# Mutating a minibinder against ZapA

The surface this binder covers on ZapA, a cell division protein from Monoglobus, is largely hydrophobic. Two helices and a neighboring patch of beta strand present valines, leucines, isoleucines and small alanines, with tyrosines and glutamates around the edges.

Target sequence: MENTKMEVKINNMEYTIVSNEPEEYVQRVALLVNKKISEVKEVSSNLSTAMLAVMAAMNLADDLLKTEAAANNMRNEISVYTDEIQGARSELENKKLEVENLREEMHKLEIELAKRDTELENLRAARAQVRQNAAASRAAVESRAKGTPVRYSGNAAGSGTKDGTLK

Starting binder: GSMSAKEMSEWLRRRQASLSDDDLSGEEVVEEVREQLSAFLSFLSESDDDDEDVDEAAMLFVFAIALAVMKFQRS

Modelled complex:
């Protein structure tokens, strides 16, 4: 940034200012200075030029310090809200991961349960077939001893229901 | 040590050029204000109020403070 010499009018006198700001901005600063000097003149009389400048500068510094205090309060408040938001987002993210892990575990358990149910159905069907075979053998032996033929064919257990025939 | 009114004016012009730097934080602006206020009040306590060069330094001082205020409001 290059600095240039500019002239401003303060308290009806011209002064040379060195700044890299646009002349429009520099003239706005001069307007603020003249406003503050006028405010000092409204409440005080017979002040030297140097004392007018000091009083105006002190009013400006006071405004700055009040503005800084307000900005610091806002920054502190924003920091508290930001920390609260970050904490809430982290907790939400952790809960999302926990839900996904539990869903994966539930899926694995559902597969295992289905596998065990199939195994139980197969064992129940095998047990029912053994019981039917034993009953058919007992009936065949009893019919042969009495001279009557076997009533059951070997098909009664194989007629298409494996799970529902177990007891 | 003591500083002449012309030396104070030149010092203030250099500080005004430094304040035009857009990289200053709000805290740095406030510290610059404190530094300039302390320096100028010390200078003024050793100076003659009827000196035209003192009047120039005083007006450069209030302008530098006003520049700092407006810079702070932009940041």
């Amino acid at each position: 940034m290059e600095n240039t010499k500019m002239e401003v009018k303060i308290n009806n006198m011209e002064y040379t200012i060195v700044s890299n700001e646009p002349e429009e901005y520099v003239q706005r600063v001069a307007l603020l200075v003249n406003k503050k000097i006028s405010e000092v003149k409204e409440v005080s009389s017979n002040l030297s030029t140097a004392m007018l400048a000091v009083m105006a500068a002190m009013n400006l510094a006071d405004d700055l310090l009040k503005t800084e205090a307000a900005a610091n309060n806002m920054r502190n408040e924003i920091s508290v809200y930001t920390d609260e938001i970050q904490g809430a987002r982290s907790e939400l993210e952790n809960k999302k991961l926990e839900v996904e892990n539990l869903r994966e575990e539930m899926h694995k358990l559902e597969i295992e349960l289905a596998k065990r149910d199939t195994e139980l159905e197969n064992l129940r069907a095998a047990r029912a077939q053994v019981r039917q075979n034993a009953a058919a053998s007992r009936a065949a032996v009893e019919s042969r001893a009495k001279g009557t033929p076997v009533r059951y064919s070997g098909n009664a257990a194989g007629s298409g229901t494996k799970d529902g025939t177990l007891k | 040590g003591s500083m002449s009114a012309k030396e104070m004016s030149e010092w203030l012009r250099r500080r005004q050029a430094s304040l035009s730097d857009d990289d200053l934080s709000g805290e740095e602006v406030v510290e610059e204000v404190r530094e300039q206020l302390s320096a100028f009040l010390s200078f003024l306590s050793e100076s003659d109020d009827d000196d035209e060069d003192v009047d120039e330094a005083a007006m450069l001082f209030v302008f530098a403070i006003a520049l700092a205020v407006m810079k702070f409001q932009r940041s």

The binder has 75 residues and three helices. Its first helix meets a target strand, its second lies along the target helix carrying V54 and L64, and its third runs across both target helices and the strand patch. All structures and binding outcomes here come from computation, not from measurement.

Each candidate is compared with the parent sequence, the best design up to that point. Mutations always refer to the binder.

## E56F + K71M

With E56F + K71M in place, the binder is predicted to bind about as well as before. Both sit in the third helix. F56 rests against target Y15, as the glutamate did, while M71 gives up a salt bridge to target E21 and makes a backbone hydrogen bond to target Y25. The parent sequence stays.

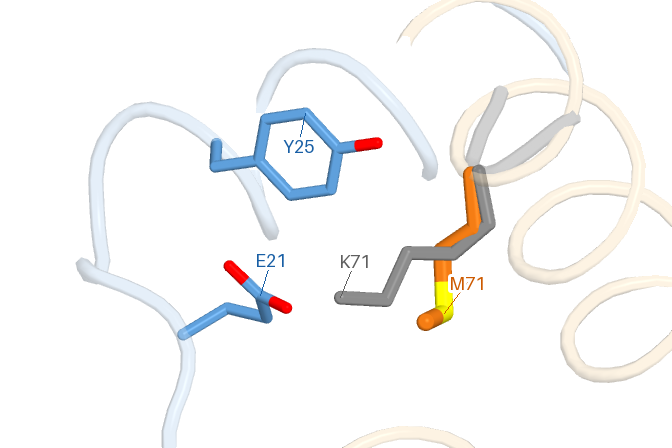
K71M beside target E21 and Y25, with the old side chain gray, the new one orange and target residues blue. Here and below, any dashes link polar atoms that lie close in one sampled model; the text follows the consensus of the predictions, so the two can differ.

## D49N + L67A

For D49N + L67A, modelled binding holds. Loop residue 49 only grazes the target in either form. In the third helix, A67 keeps the leucine's contact with target V29 and trades packing against Y25 for a backbone hydrogen bond, suggesting that bulk is dispensable here. Neither mutation is kept.

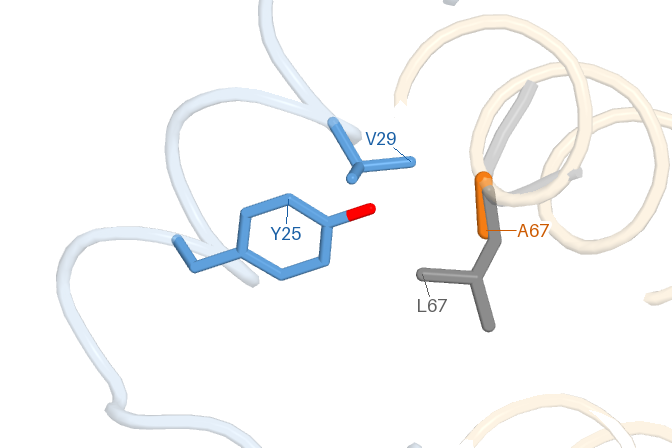
L67A with target Y25 and V29.

## V30I + K71R

It would seem that V30I + K71R leaves predicted affinity about where it was. In the second helix, I30 meets target L64 and E68 just as valine did. R71 keeps the positive charge yet loses the bridge to target E21, hydrogen bonding to Y25 through the backbone instead. That bridge again looks optional, and the parent sequence stands.

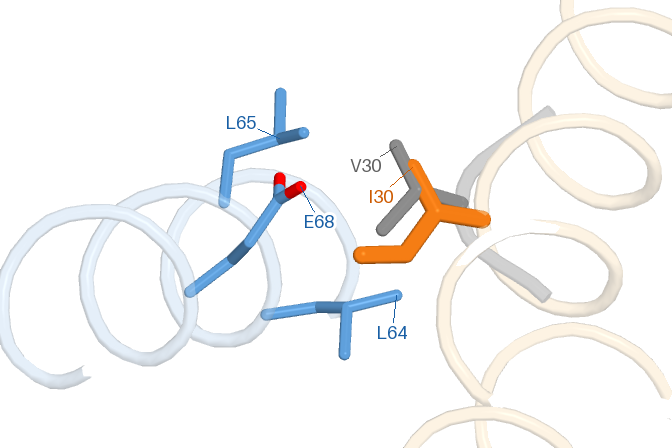
V30I with target L64, L65 and E68.

## M59N + L60V

With M59N + L60V, the binder is expected to bind worse. M59, in the third helix, reaches into a hydrophobic pocket of target I10, Y15, I37 and A53. The shorter, polar asparagine hydrogen bonds to Y15 but loses I37 and A53. Residue 60 hardly meets the target either way, so an underfilled pocket is the likelier cause. The pair is dropped.

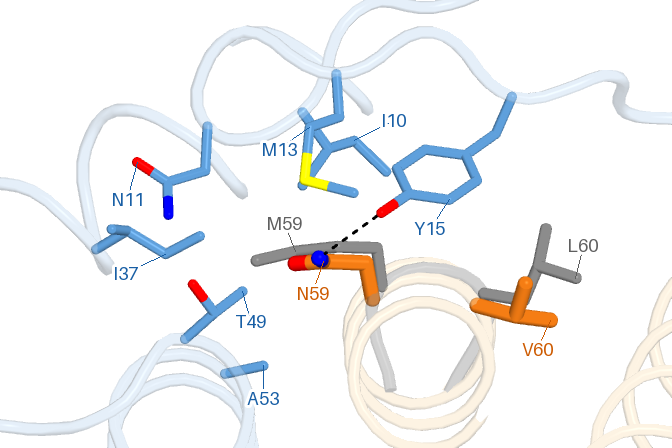
M59N + L60V near target I10, Y15, I37 and A53.

## F40M + V54A

Computed binding worsens for F40M + V54A. In the second helix, the F40 ring lies against target V54, which methionine only brushes. The binder's own residue 54, in the third helix, loses its faint touch on target A50. Farther off, binder R13 and S20 lose hydrogen bonds to target T16 and S19. Any of these losses could contribute, and the candidate is set aside.

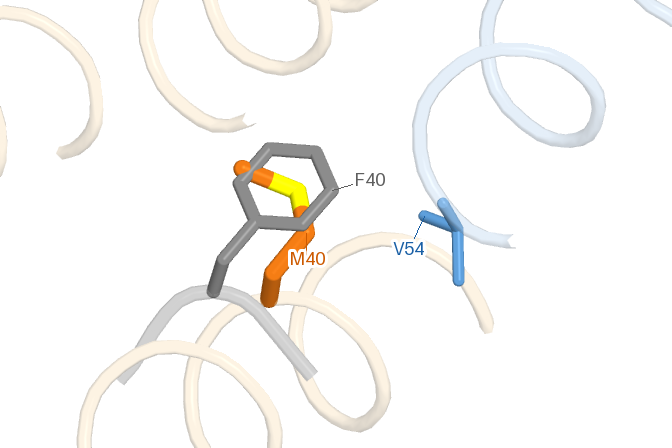
F40M with target V54.

## D49N + R74K

D49N + R74K appears to leave predicted affinity unchanged. N49 makes no lasting target contact. At the end of the third helix, K74 still leans on target Y25 but lacks the arginine's salt bridge to E21, another sign that charge pairing at this edge matters little. The parent sequence is retained.

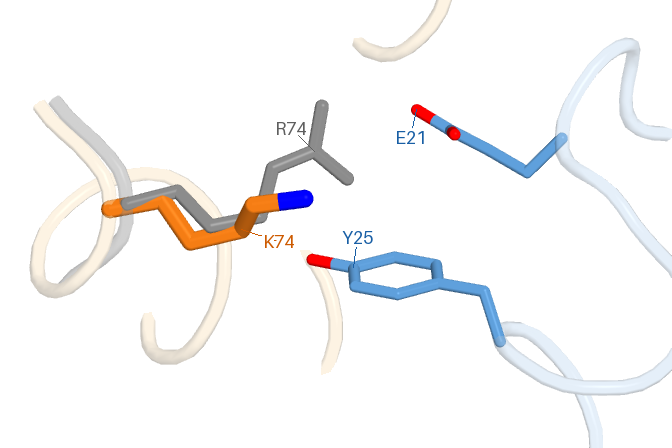
R74K with target E21 and Y25.

## M59S + F63K

With M59S + F63K in place, predicted binding is far worse. No reliable bound arrangement emerges, so only the old contacts can guide us. M59 fills its pocket, and F63, one turn along, nestles among target V8, I10, I17, V26, V29 and A30. A small polar group and a charge are probably poor substitutes in such oily surroundings. Both are discarded.

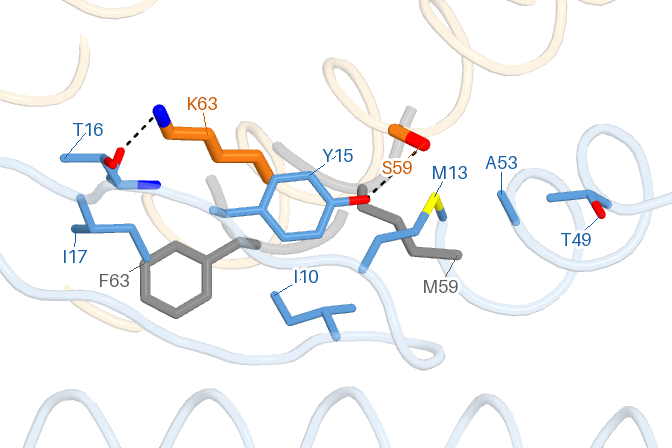
M59S + F63K near target I10, Y15, I17 and A53.

## V30F + F63W

For V30F + F63W, modelled binding falls sharply. Each larger side chain touches the same target residues as its predecessor, and binder R34 even gains a salt bridge to target E68. However, the hydrogen bonds to target T16 and S19 disappear, as does packing on Y15. The added bulk may shift the binder's seating, though either mutation could be responsible. Neither is kept.

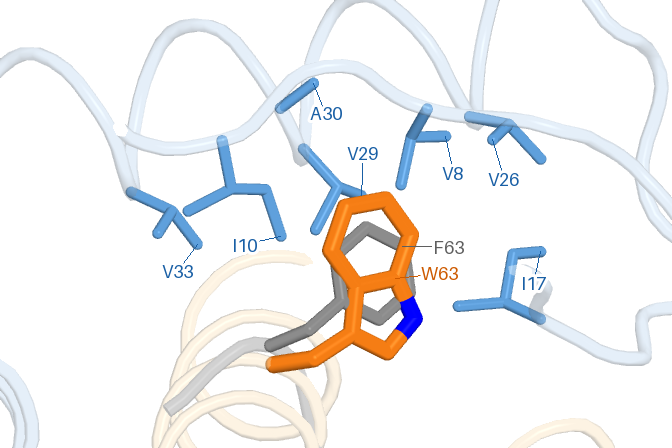
F63W among target V8, I10, I17, V26, V29, A30 and V33.

## M59F + M70A

It would seem that M59F + M70A leaves predicted affinity much lower. F59 picks up target N11 and T49 but loses A53, so a rigid ring may fit less well than flexible methionine. Later in the third helix, M70 spans target Y25, R28, V29 and L32, while alanine reaches only Y25. Both changes could hurt, and the parent sequence stays.

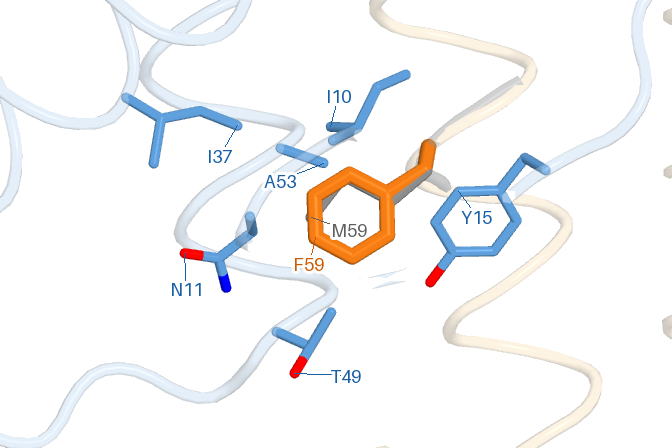
M59F with target I10, N11, Y15, I37, T49 and A53.

## L41F + D55W

With L41F + D55W, the binder is predicted to bind worse. F41, in the second helix, adds target M58 to its contact with V54, but binder L37 and F40 lose their hold on those same residues. Early in the third helix, W55 packs only against target T49, as aspartate did. The rings seem to displace more packing than they add, and are not carried forward.

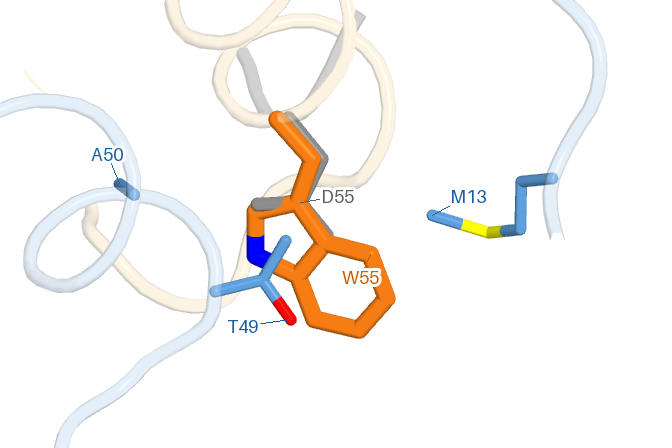
D55W with target M13, T49 and A50.

## L37I + V62A

For L37I + V62A, computed binding improves. In the second helix, I37 only skims target M58, where leucine packed against it. In the third, A62 keeps target A53 and A57 but releases V33 and A56. Thinner contacts do not readily explain a gain. Perhaps the smaller residue lets the helix settle closer, as binder D55 now hydrogen bonds to the backbone of target A50. This candidate becomes the parent sequence.

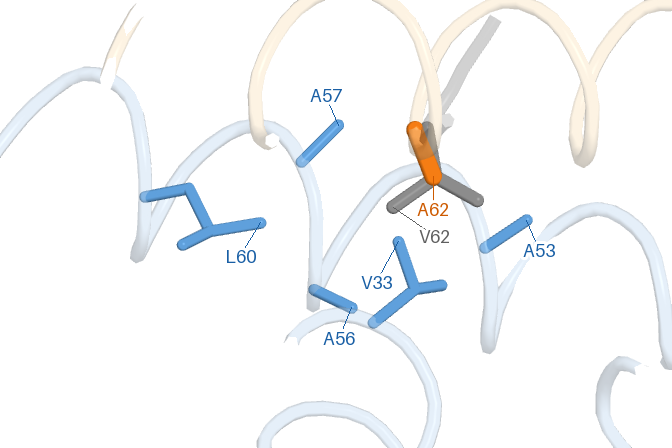
V62A with target V33, A53, A56, A57 and L60.

## F40L + A58I

F40L + A58I appears to leave predicted affinity far lower, with no trustworthy pose to inspect. In the parent sequence, F40 covers target V54, and A58, in the third helix, sits against target A50. An alanine facing an alanine suggests tight spacing that a branched isoleucine could disrupt, although losing the ring may also matter. The pair is dropped.

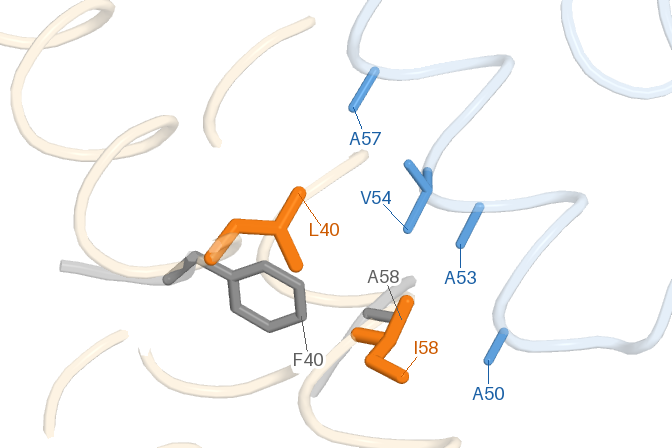
F40L + A58I near target A50, A53, V54 and A57.

## L41W + A62Y

With L41W + A62Y in place, the binder is expected to bind far worse. W41 adds target V54 to M58. Y62 extends beyond target A53 and A57 to V33, I37, A56 and L60, and hydrogen bonds to the V33 backbone. Meanwhile, binder A66 loses target L32 and the K71 salt bridge breaks. The extra contacts may reflect crowding rather than fit. The parent sequence stands.

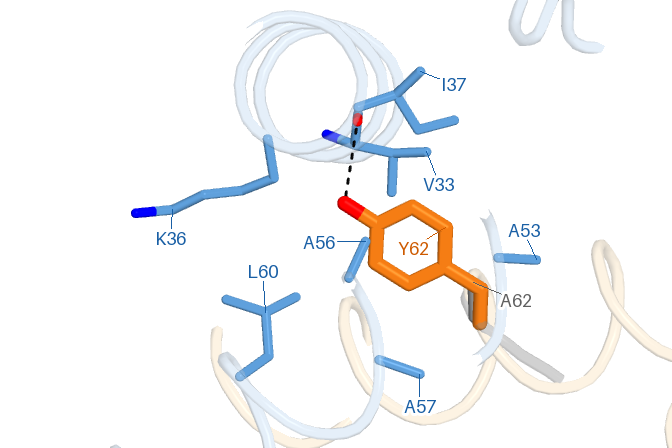
A62Y with target V33, K36, I37, A53, A56, A57 and L60.

## D49E + F72V

Modelled binding holds for D49E + F72V. E49 just brushes target S48, A50 and M51. Near the binder's end, V72 keeps target L64 and T67 but loses E68, while binder A66 and V69 gain contacts with target L60 and L64. A ring seems unnecessary at 72, but neither mutation is adopted.

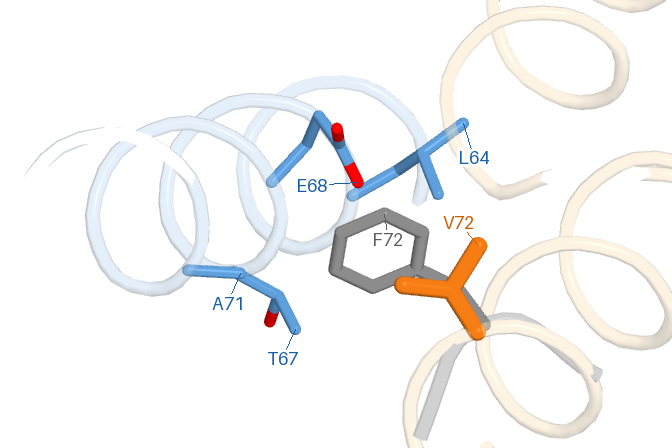
F72V with target L64, T67, E68 and A71.

## I37L + A66K

It would seem that I37L + A66K leaves predicted affinity much lower. L37 restores the original packing against target M58. In the third helix, A66 touches target L32, whereas lysine pushes in among V29, L32, V33 and L60. Burying a charge without a partner is costly, making K66 the likelier cause, though the reversion may contribute. The parent sequence keeps I37 and A66.

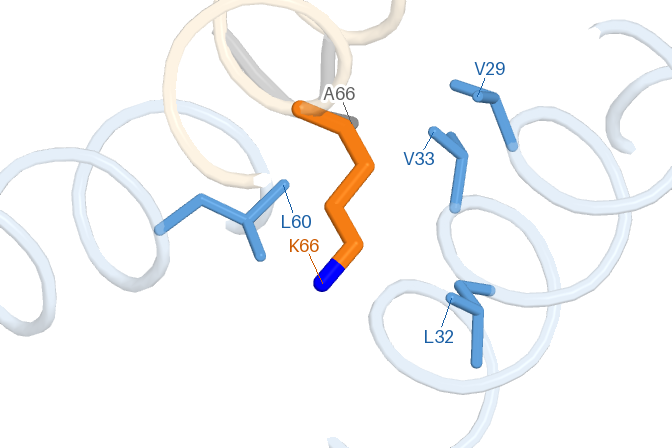
A66K with target V29, L32, V33 and L60.

## L44F + D55I

With L44F + D55I, the binder is predicted to bind better. In the second helix, L44 scarcely reaches target V54, but phenylalanine covers A50, M51 and V54. I55 gives up the hydrogen bond to target A50 and packs against both T49 and A50. Nearby, binder D49 gains a hydrogen bond to target S48. Together the mutations plausibly seal a loosely covered patch, and both are kept.

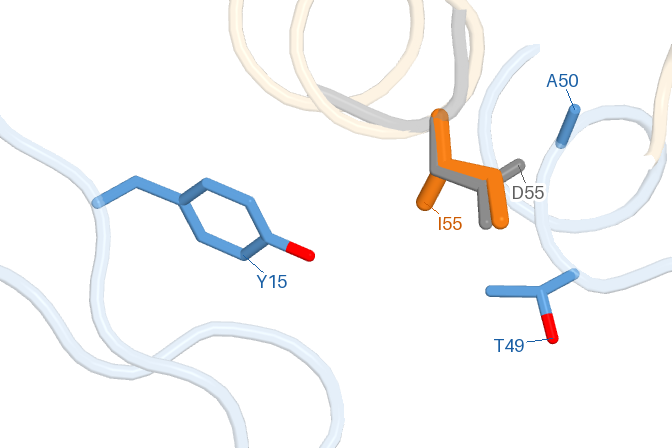
D55I with target Y15, T49 and A50.

## What ZapA wants from a binder

The best design carries L37I + L44F + D55I + V62A. It is predicted to bind far better than the start, with a confidently modelled interface.

Final binder: GSMSAKEMSEWLRRRQASLSDDDLSGEEVVEEVREQISAFLSFFSESDDDDEDVIEAAMLFAFAIALAVMKFQRS

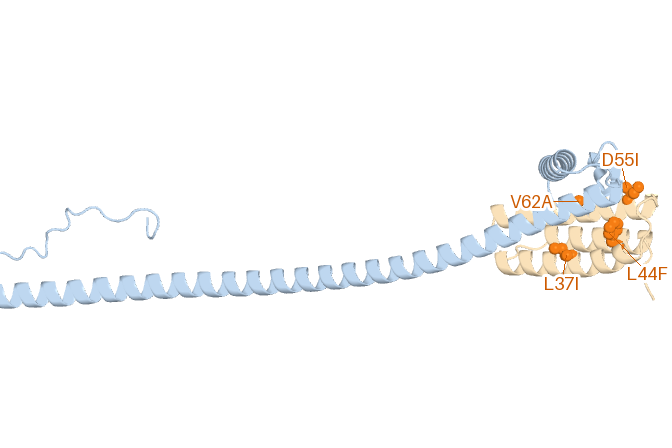
The final complex, with the target pale blue, the binder pale orange and the side chains that differ from the start as orange spheres.

Because the mutations come in pairs, lessons about single positions are inferences. The predictions favor a third helix that fits large hydrophobic side chains into the target's hollows: M59 by target I10 and Y15, F63 between the strands and V29, and M70 across Y25 and L32. Where that helix passes close to the target, at binder positions 58, 62 and 66, they favor alanine.

Around target T49 to V54, the favored cover comes from binder F40, F44 and I55, with medium aliphatic residues at 37 and 41. The best designs also retain the hydrogen bonds from binder R13 and S20 to target T16 and S19. Binder positions 49, 56, 67, 71, 72 and 74 look tolerant, and the salt bridges to target E21 appear expendable.

The predictions disfavor polar or charged side chains at 59, 63 and 66, and larger rings at 41, 59, 62 and 63. On this surface, added bulk seems to help only where there is room to fill.